User: The target is a carrier domain-containing protein from Trinickia: MSEINDYQTPEEAALASIFCEILNLDRIDPDVGYLDLGGNSISLYLILEKVKERYAIDLDPQLFFKRETSSLRELAIAIARQTAVLF

The starting antibody Fv, numbered sequentially along each chain, is: VH: QVQLVQSGGGLVQPGGSLRVSCAASGFTFRNFITDWVRQAPGKGFEWVGRSIYYSDKETTEYAASVRGRFTISRHTSEDLLYLELNTVKTEDTAVYFCARPGEPDPDPSSSSLGLDIWGQGTMVTVSS VL: DIQMTQSPSSVSASVGDRVIITCRASQGINNNLAWYQQKPGRAPRLLIYDASNLQSGVPSRFSGRGSGTEFTLTINSLQPEDFATYYCQQYYDSPLTFGGGTKVEIK

The two are predicted to dock like this:
């Protein structure tokens, strides 16, 4: 279970919960990239489905394979930006 | 029996266009990452691009050396990927491989992104 | 881009020898490194993923070590079928990049 005081936004907290569930982790450093957390192609699609269920968005899967965009912090920004456009 | 079967390729003049095909057998390209990699004669490998299919959309990334000239696309009703080479240069001469990273096993704790399944390669020769 | 530097570029060896191939990354890539074997006219074969994990069906005489920037592939007791070219490849960051290759040939 990730510690709540490490997260700055509701999107970060929600995404941390999804990552911990899918990757079988107790906690996540929000500045560490997806591949550093042990992510792979199978867990990618499981995570994308959870994000779609929660936010009704299709997050770009390419973000997960770039160091500058694949941290939990950066992915949460992408989610917030995409949900803001919907309204 | 999971495999990638390639076709197309051949001889093309500089500035011309050519298509290489990659067909999935024993699996679908849905929910899988596919990489294109090339090897010039007698040389090492250069990554060309990555295709990820999700939620009825194909997303693509390209190496800088081919961005704007090459396109990865999908046949809508089949498990068939295309690499379209446009405005080709002599330095594009290579064997082109499609390859799939990751383990086909559905174990989500697997962390392999090594290119496990490779097509047989398709030779593209750019010559006047 | 992450540059992968492989050494040696070639090695002459006999059946039964131990062969060690080194791969160096220009920046830290944690364990996100694969090793491939390629024979002439063939597609590469994945040997090692995540720096040290042996791919299914690969003989145990192959092993990988390293993390961060320095990685090795070791072939313990070289066999006739091991004469090939070996490549490392990082998948830590886009673009994916490969080492220049190491040709292992008969002494």
């Amino acid at each position: 279970m990730s510690e709540i005081n490490d997260y700055q936004t509701p999107e970060e907290a929600a995404l941390a919960s999804i990552f911990c569930e899918i990757l079988n982790l107790d906690r996540i450093d929000p500045d560490v990239g997806y591949l550093d957390l042990g992510g792979n192609s199978i867990s990618l699609y499981l995570i994308l489905e959870k994000v779609k269920e929660r936010y009704a968005i299709d997050l770009d899967p390419q973000l997960f394979f770039k160091r500058e965009t694949s941290s939990l912090r950066e992915l949460a920004i992408a989610i917030a930006r995409q949900t803001a456009v919907l309204f | 029996q999971v495999q990638l079967v390639q076709s197309g390729g051949g001889l093309v003049q500089p500035g011309g266009s050519l298509r290489v095909s990659c067909a999935a057998s024993g699996f679908t390209f849905r929910n899988f990452i596919t990489d294109w990699v090339r090897q010039a004669p007698g040389k090492g490998f250069e990554w060309v691009g990555r295709s990820i299919y999700y939620s009825d959309k194909e997303t693509t990334e390209y190496a800088a050396s081919v961005r704007g000239r090459f396109t990865i696309s999908r046949h809508t009703s089949e498990d068939l990927l295309y690499l379209e080479l446009n405005t080709v240069k002599t330095e594009d001469t290579a064997v082109y491989f499609c390859a799939r990273p990751g383990e086909p096993d559905p174990d989500p704790s697997s962390s392999s992104l090594g290119l496990d399944i490779w097509g047989q390669g398709t030779m593209v020769t750019v010559s006047s | 881009d992450i540059q992968m530097t492989q050494s040696p570029s070639s090695v002459s060896a006999s059946v039964g020898d131990r062969v060690i191939i080194t791969c160096r990354a220009s920046q830290g890539i944690n364990n996100n490194l694969a090793w491939y074997q390629q024979k002439p006219g063939r597609a590469p074969r994945l040997l090692i993923y995540d720096a040290s994990n042996l791919q299914s069906g690969v003989p145990s005489r192959f092993s990988g070590r390293g993390s961060g920037t320095e990685f090795t592939l070791t072939i313990n007791s070289l066999q006739p079928e091991d004469f090939a070219t070996y490549y490392c490849q990082q998948y830590y960051d886009s673009p994916l990049t490969f080492g220049g290759g190491t040709k292992v040939e008969i002494k």

Reply: All structures and binding effects here are computed, not measured.

User: The first trial is heavy-chain N31→L/L113→I. N31 in CDR-H1 rests on target Y45, and L113 in CDR-H3 on target L35, S41 and F65. Does this make the binder less effective?

Reply: No, it is predicted to be more effective, and becomes the parent sequence. L31 reaches target L44 as well as Y45, while I113 shifts to target N40. Leucine plausibly suits that hydrophobic helix surface, though neither substitution is tested alone.

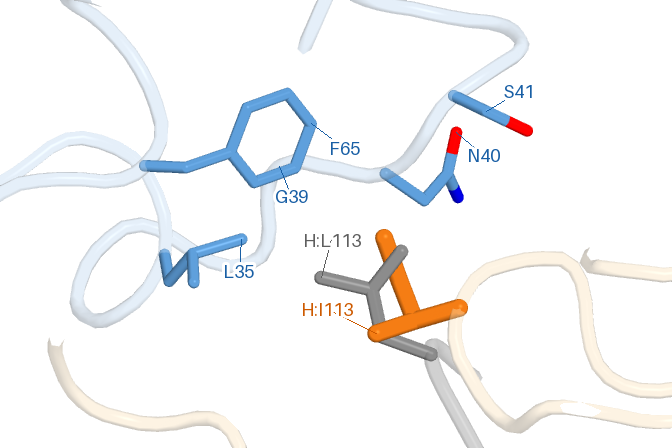
Heavy-chain L113→I near target L35, N40, S41 and F65, with the old side chain gray, the new one orange and target residues blue. In every panel, a dashed line is a polar contact in that particular model; the description keeps to bonds found in a majority of the models.

User: Heavy-chain Y54 in CDR-H2 lies against target Y45, L48 and K52 and hydrogen-bonds to E49. Estimate whether Y54→S improves, impairs or maintains binding.

Reply: It likely impairs it severely. No reliable binding pose emerges, perhaps because serine is too small to cover this stretch of helix.

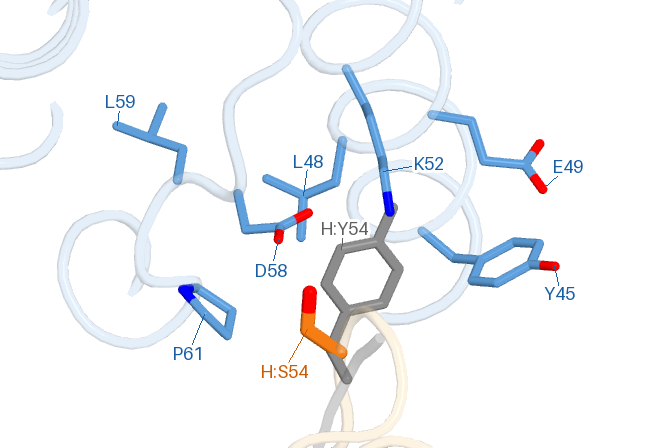
Heavy-chain Y54→S near target Y45, L48, E49 and K52.

User: Light-chain Y92 in CDR-L3 touches target D36 and R67, hydrogen-bonding to D36. Does Y92→L improve binding, or is it a liability?

Reply: It greatly improves predicted binding and joins the parent sequence. L92 gives up the hydrogen bond but keeps both neighbours and adds target L35. A compact hydrophobic side chain seems to fit better here.

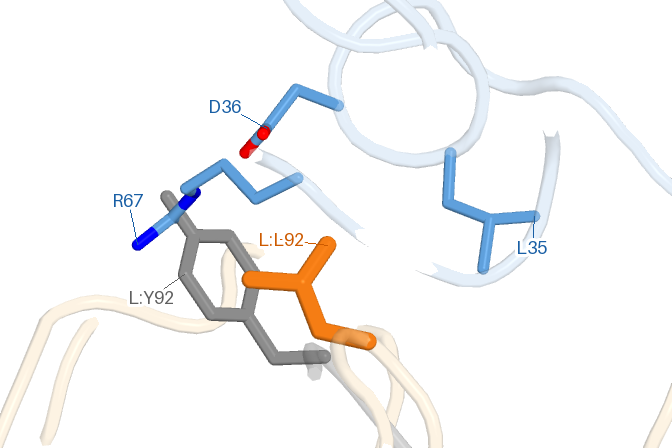
Light-chain Y92→L near target L35, D36 and R67.

User: Next is heavy-chain R30→S/Y54→W with light-chain L92→Y. R30 touches target Y45, Y54 spans target Y45, L48, E49 and K52, and L92 meets target L35, D36 and R67. Does this variant retain less affinity than the parent sequence?

Reply: Yes, far less is predicted. S30 loses contact, W54 no longer hydrogen-bonds to target E49, and Y92 holds only target R67. Undoing the favourable leucine probably contributes, so tryptophan cannot take all the blame.

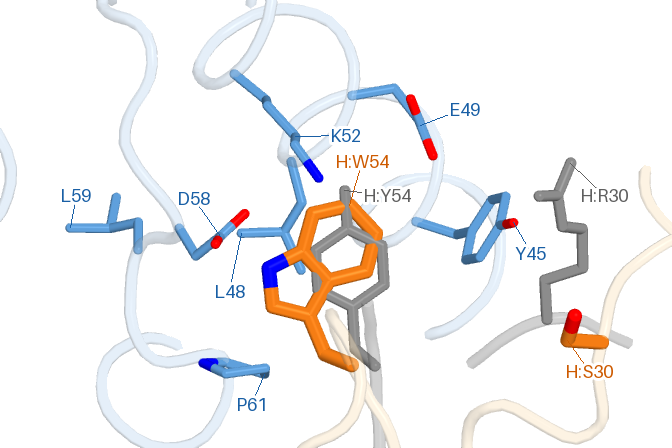
Heavy-chain R30→S/Y54→W near target Y45, L48 and E49.

User: Heavy-chain S55 hydrogen-bonds to target K52 and D58. Does the S55→I variant bind less or more avidly?

Reply: Much less avidly, by prediction. Isoleucine only grazes those residues, and the likely cost is its lack of a hydroxyl to bond with their charged groups.

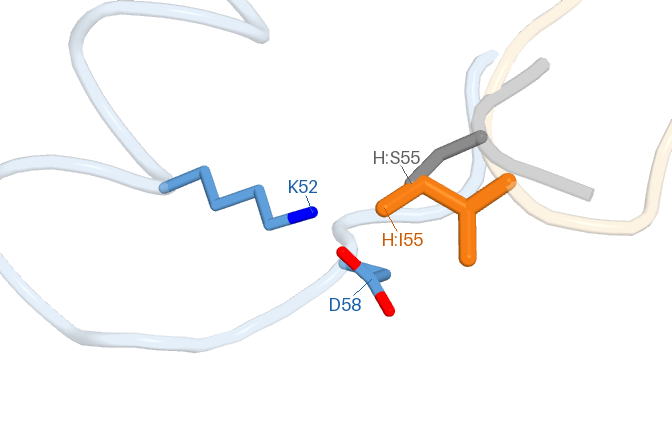
Heavy-chain S55→I near target K52 and D58.

User: Heavy-chain L31 sits on target L44 and Y45. Comment on whether L31→I favours or disfavours binding.

Reply: It is predicted to do neither, so leucine stays. Isoleucine touches the same residues, suggesting that either hydrophobic shape serves.

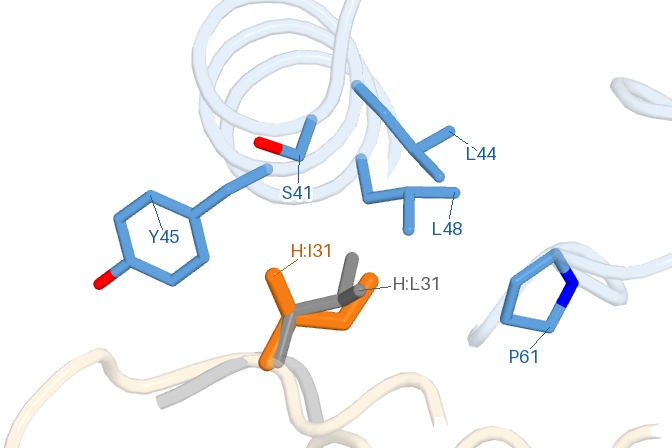
Heavy-chain L31→I near target L44 and Y45.

User: Take heavy-chain E58→L/S110→G with light-chain N32→R. Neither heavy-chain residue has a lasting target contact, and N32 in CDR-L1 just brushes target L35. Is the binder less effective?

Reply: No, it is predicted to be more effective, and all three enter the parent sequence. L58 and G110 still make no stable contact, but R32 hydrogen-bonds to the backbone of target L35 and G39 and lies against G38. Arginine's reach and hydrogen-bond donors could explain the gain, though its effect is not isolated.

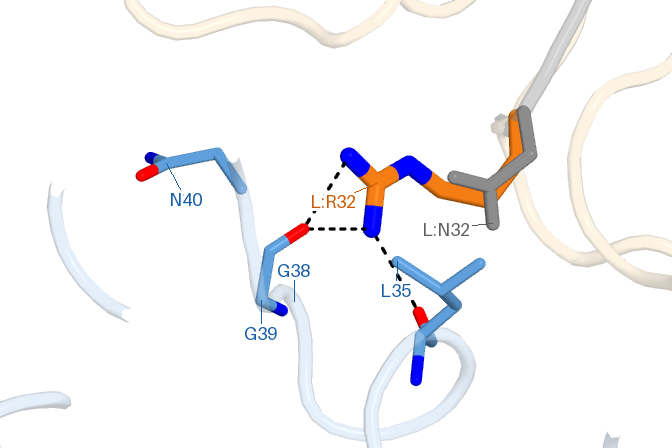
Light-chain N32→R near target L35, G38 and G39.

User: Heavy-chain Y54 still covers the target helix and bonds to its E49. Heavy-chain S111 touches target I42 and pairs backbone to backbone with S41. What is your estimate for Y54→E/S111→R?

Reply: It likely impairs binding badly. E54 touches only target L48, R111 bonds through its backbone to target N40 instead, and heavy-chain S55 loses both hydrogen bonds. A negative charge near target E49 and D58 may be repelled, although R111 could also contribute.

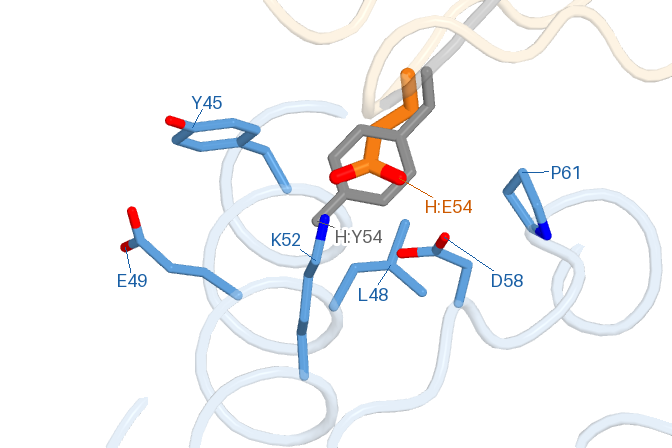
Heavy-chain Y54→E near target L48, E49 and D58.

User: Consider heavy-chain I33→L/S111→A with light-chain R32→P. I33 skims target S41 and F65, S111 meets target S41 and I42, and R32 bonds to the backbone of target L35 and G39. Improvement or liability?

Reply: A major predicted liability. L33 rests on target F65, A111 contacts target N40 and I42, and P32 touches target L35 and D36. Proline cannot donate arginine's hydrogen bonds, one plausible cause among these changes.

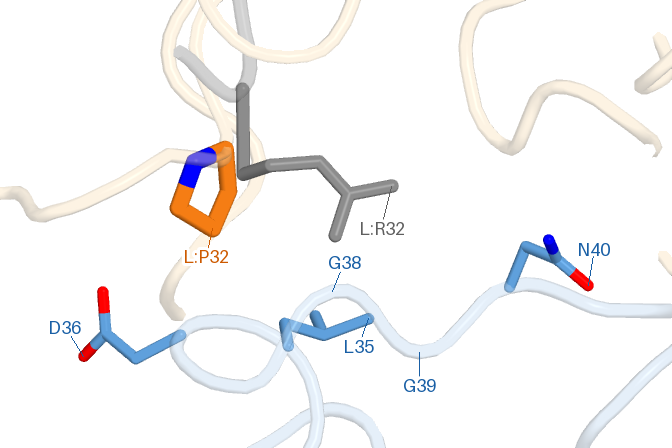
Light-chain R32→P near target L35, D36 and G39.

User: Heavy-chain R50 touches target F65 and bonds through its backbone to Q62, while heavy-chain I52 covers target P61, Q62 and F65. Does R50→T/I52→S retain less affinity?

Reply: Yes, much less is expected. T50 hardly reaches target Q62, and S52 keeps target P61 and hydrogen-bonds to Q62. Neither touches target F65, so lost hydrophobic packing may outweigh the new bond.

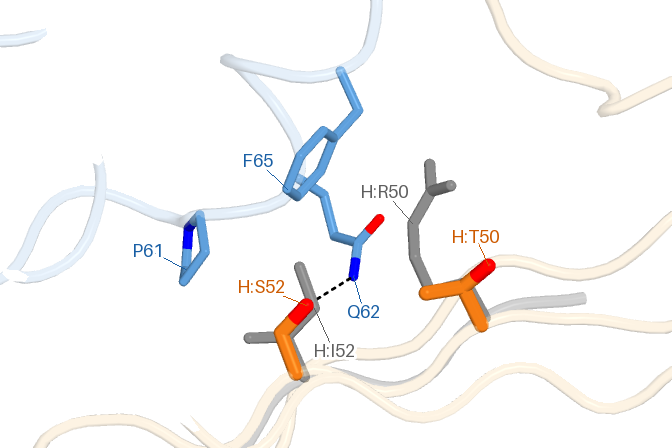
Heavy-chain R50→T/I52→S near target P61, Q62 and F65.

User: Heavy-chain Y54→H/S111→G replaces the tyrosine on target Y45, L48, E49 and K52, and the serine at target S41 and I42. Is binding less or more avid?

Reply: About equally avid in the predictions, and the parent sequence stands. H54 keeps target Y45, L48 and the E49 hydrogen bond, while G111 merely brushes target N40. A polar aromatic ring apparently can stand in for tyrosine, and the contacts of S111 look dispensable here.

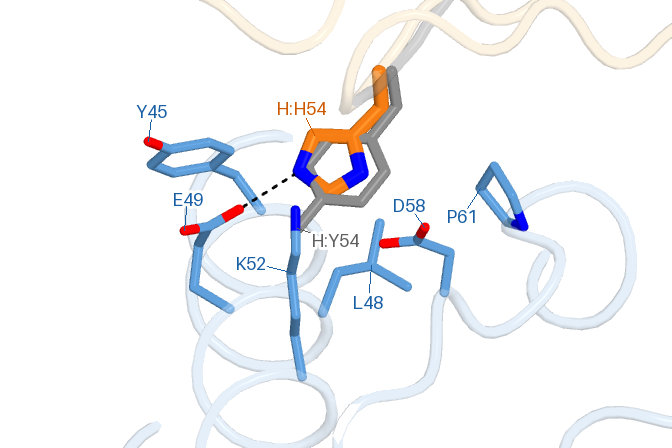
Heavy-chain Y54→H near target Y45, L48 and E49.

User: Does heavy-chain Y54→T alone, at that same helix contact, favour or disfavour binding?

Reply: It disfavours predicted binding. T54 only grazes target Y45, and heavy-chain S55 loses its bonds to target K52 and D58. A hydroxyl without the ring's reach seems insufficient.

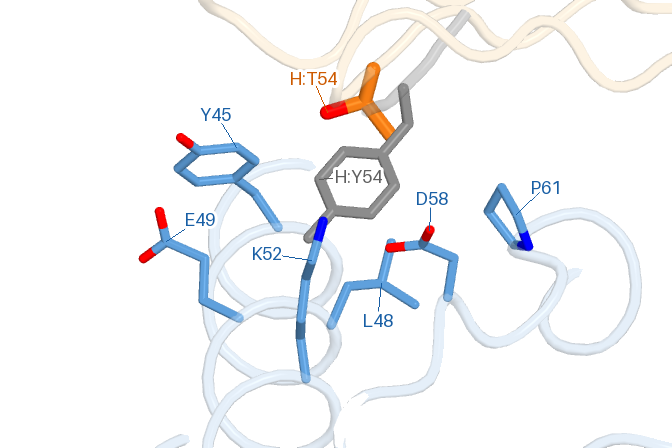
Heavy-chain Y54→T near target Y45, K52 and D58.

User: Heavy-chain S112 in CDR-H3 lightly touches target S41. Does S112→L make the binder less effective?

Reply: No, it is predicted to be about equally effective and is not kept. L112 packs against target N40 and I42 and bonds to S41 through its backbone. Heavy-chain S111 loses target I42, which may offset these gains.

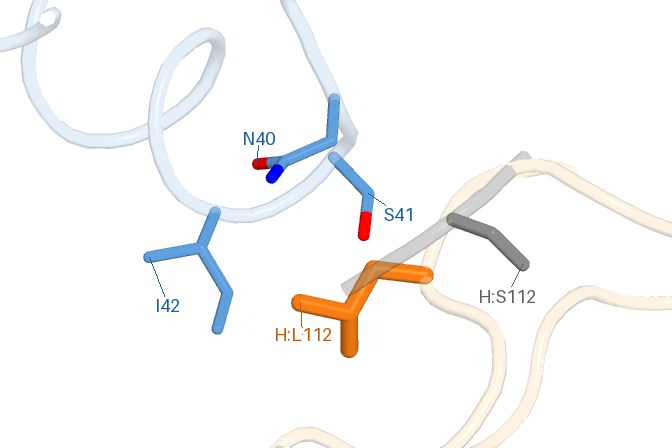
Heavy-chain S112→L near target N40, S41 and I42.

User: Heavy-chain F29 in CDR-H1 nestles against target S41, I42 and Y45. Estimate the effect of F29→L.

Reply: It likely impairs binding. Leucine holds no lasting contact, suggesting that the larger aromatic ring is needed to reach this surface.

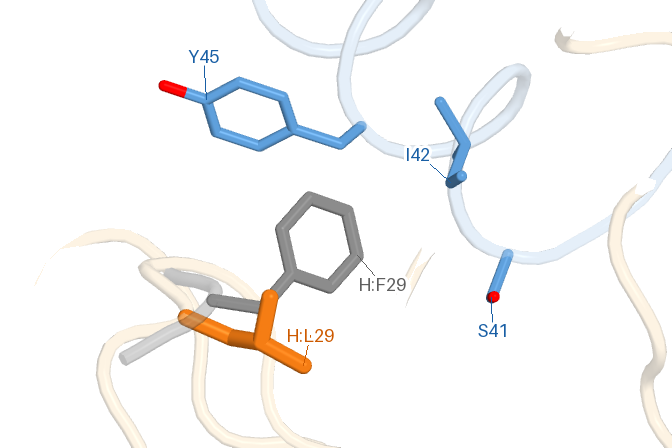
Heavy-chain F29→L near target S41, I42 and Y45.

User: Heavy-chain R30 leans on target Y45, and light-chain Y91 grazes target L35. Is heavy-chain R30→A with light-chain Y91→H an improvement or a liability?

Reply: Neither; it is predicted to be roughly neutral and is not adopted. A30 still touches target Y45 and H91 still grazes target L35, so arginine's length and charge appear unnecessary.

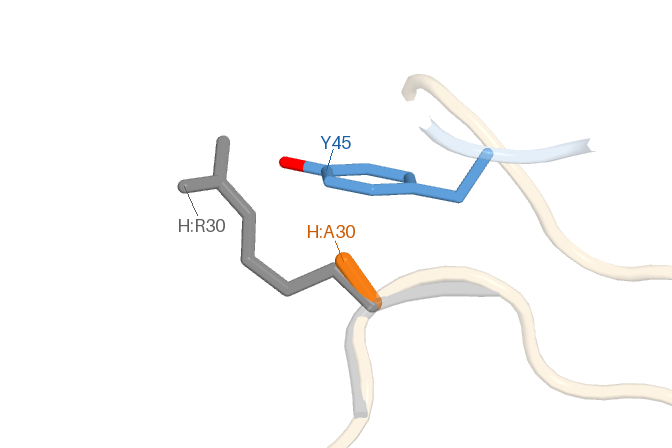
Heavy-chain R30→A near target Y45.

User: Heavy-chain T59 in CDR-H2 touches target Q62 and hydrogen-bonds to it through both backbone and side chain. Does T59→I retain less affinity?

Reply: Yes, computed affinity falls sharply. I59 packs against target P61 and Q62 but forms neither bond, and heavy-chain F29 loses its contacts. The hydroxyl may help hold the whole binder in position.

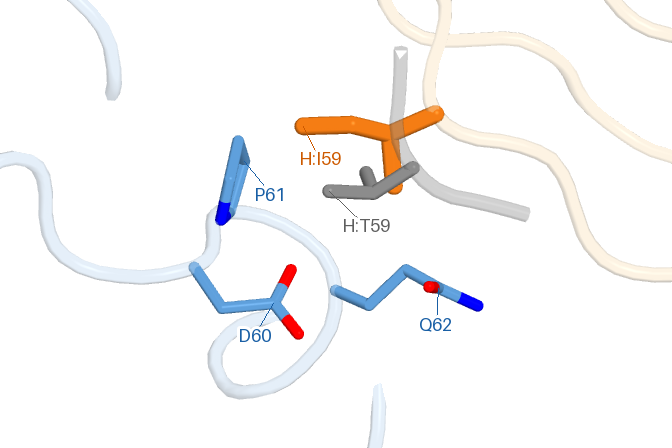
Heavy-chain T59→I near target P61 and Q62.

User: Next is heavy-chain Y54→R with light-chain N30→S/S94→N. Y54 covers the target helix around E49, N30 hydrogen-bonds to target D36, and S94 to the backbone of target F65. Does this bind less or more avidly?

Reply: Far less avidly, the predictions say. R54 forms salt bridges with target E49 and D58, S30 keeps the bond to target D36, and N94 keeps one to target F65. However, R54 leaves target Y45 and heavy-chain F29 loses its contacts. Charge pairing may not replace aromatic packing, though the light-chain substitutions could share responsibility.

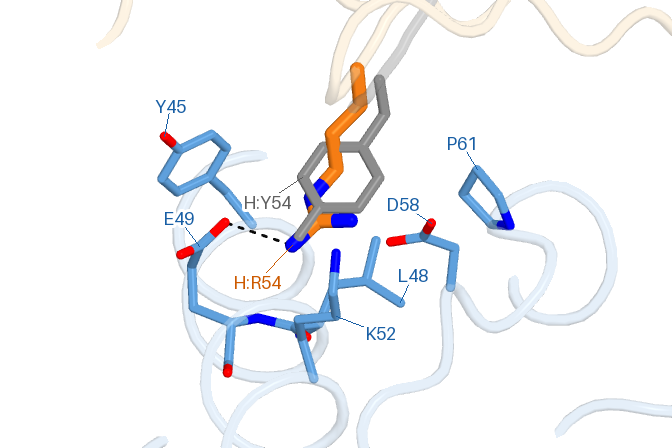
Heavy-chain Y54→R near target Y45, E49 and D58.

User: Heavy-chain I33 skims target S41 and F65, and heavy-chain Y54 spans target Y45, L48, E49 and K52. Does I33→V/Y54→S favour or disfavour binding?

Reply: It strongly disfavours predicted binding. V33 rests on target F65, but S54 scarcely reaches target L48. Losing the ring is the likely cause, since Y54→S alone also fares badly.

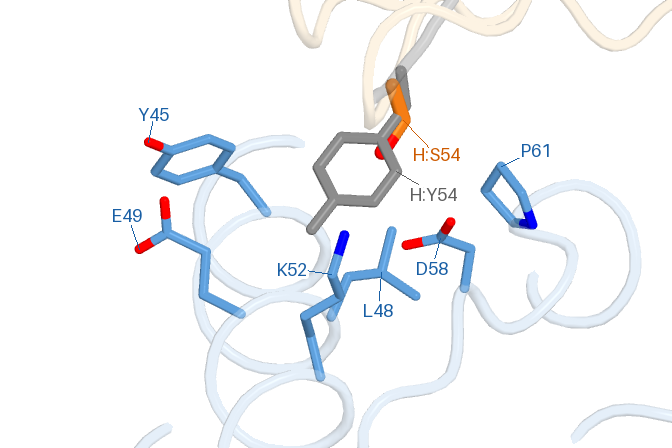
Heavy-chain Y54→S near target Y45, L48 and E49.

User: Which design is best overall, and what does this target want?

Reply: The best carries heavy-chain N31→L/E58→L/S110→G/L113→I and light-chain N32→R/Y92→L. It is predicted to bind far better than the start, with a confidently modelled interface.

Its sequence is: VH: QVQLVQSGGGLVQPGGSLRVSCAASGFTFRLFITDWVRQAPGKGFEWVGRSIYYSDKLTTEYAASVRGRFTISRHTSEDLLYLELNTVKTEDTAVYFCARPGEPDPDPSGSSIGLDIWGQGTMVTVSS VL: DIQMTQSPSSVSASVGDRVIITCRASQGINNRLAWYQQKPGRAPRLLIYDASNLQSGVPSRFSGRGSGTEFTLTINSLQPEDFATYYCQQYLDSPLTFGGGTKVEIK

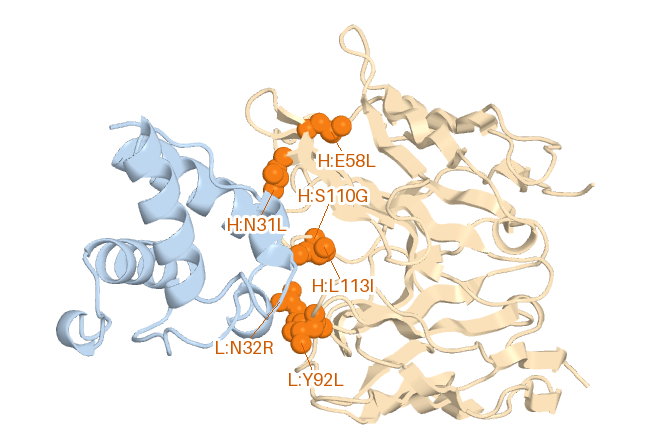
The final complex, with the target pale blue, the binder pale orange and side chains that differ from the start as orange spheres.

On the heavy chain, the predictions favour F29 and a leucine or isoleucine at 31 against the target helix around Y45. Position 54 suits a ring that also hydrogen-bonds to target E49, either tyrosine or apparently histidine. Small hydroxyl side chains belong at 55, facing target K52 and D58, and at 59, facing target Q62. R50 and I52 together cover target F65.

On the light chain, they favour leucine over tyrosine at 92, beside target L35, and probably arginine at 32 to bond with the target's loop backbone.

They argue against shrinking heavy-chain F29, putting small or probably charged residues at heavy-chain 54, and swapping the hydroxyls at heavy-chain 55 or 59 for isoleucine. Heavy-chain 30 and 112 look more tolerant, and extra contacts alone do not ensure better predicted binding.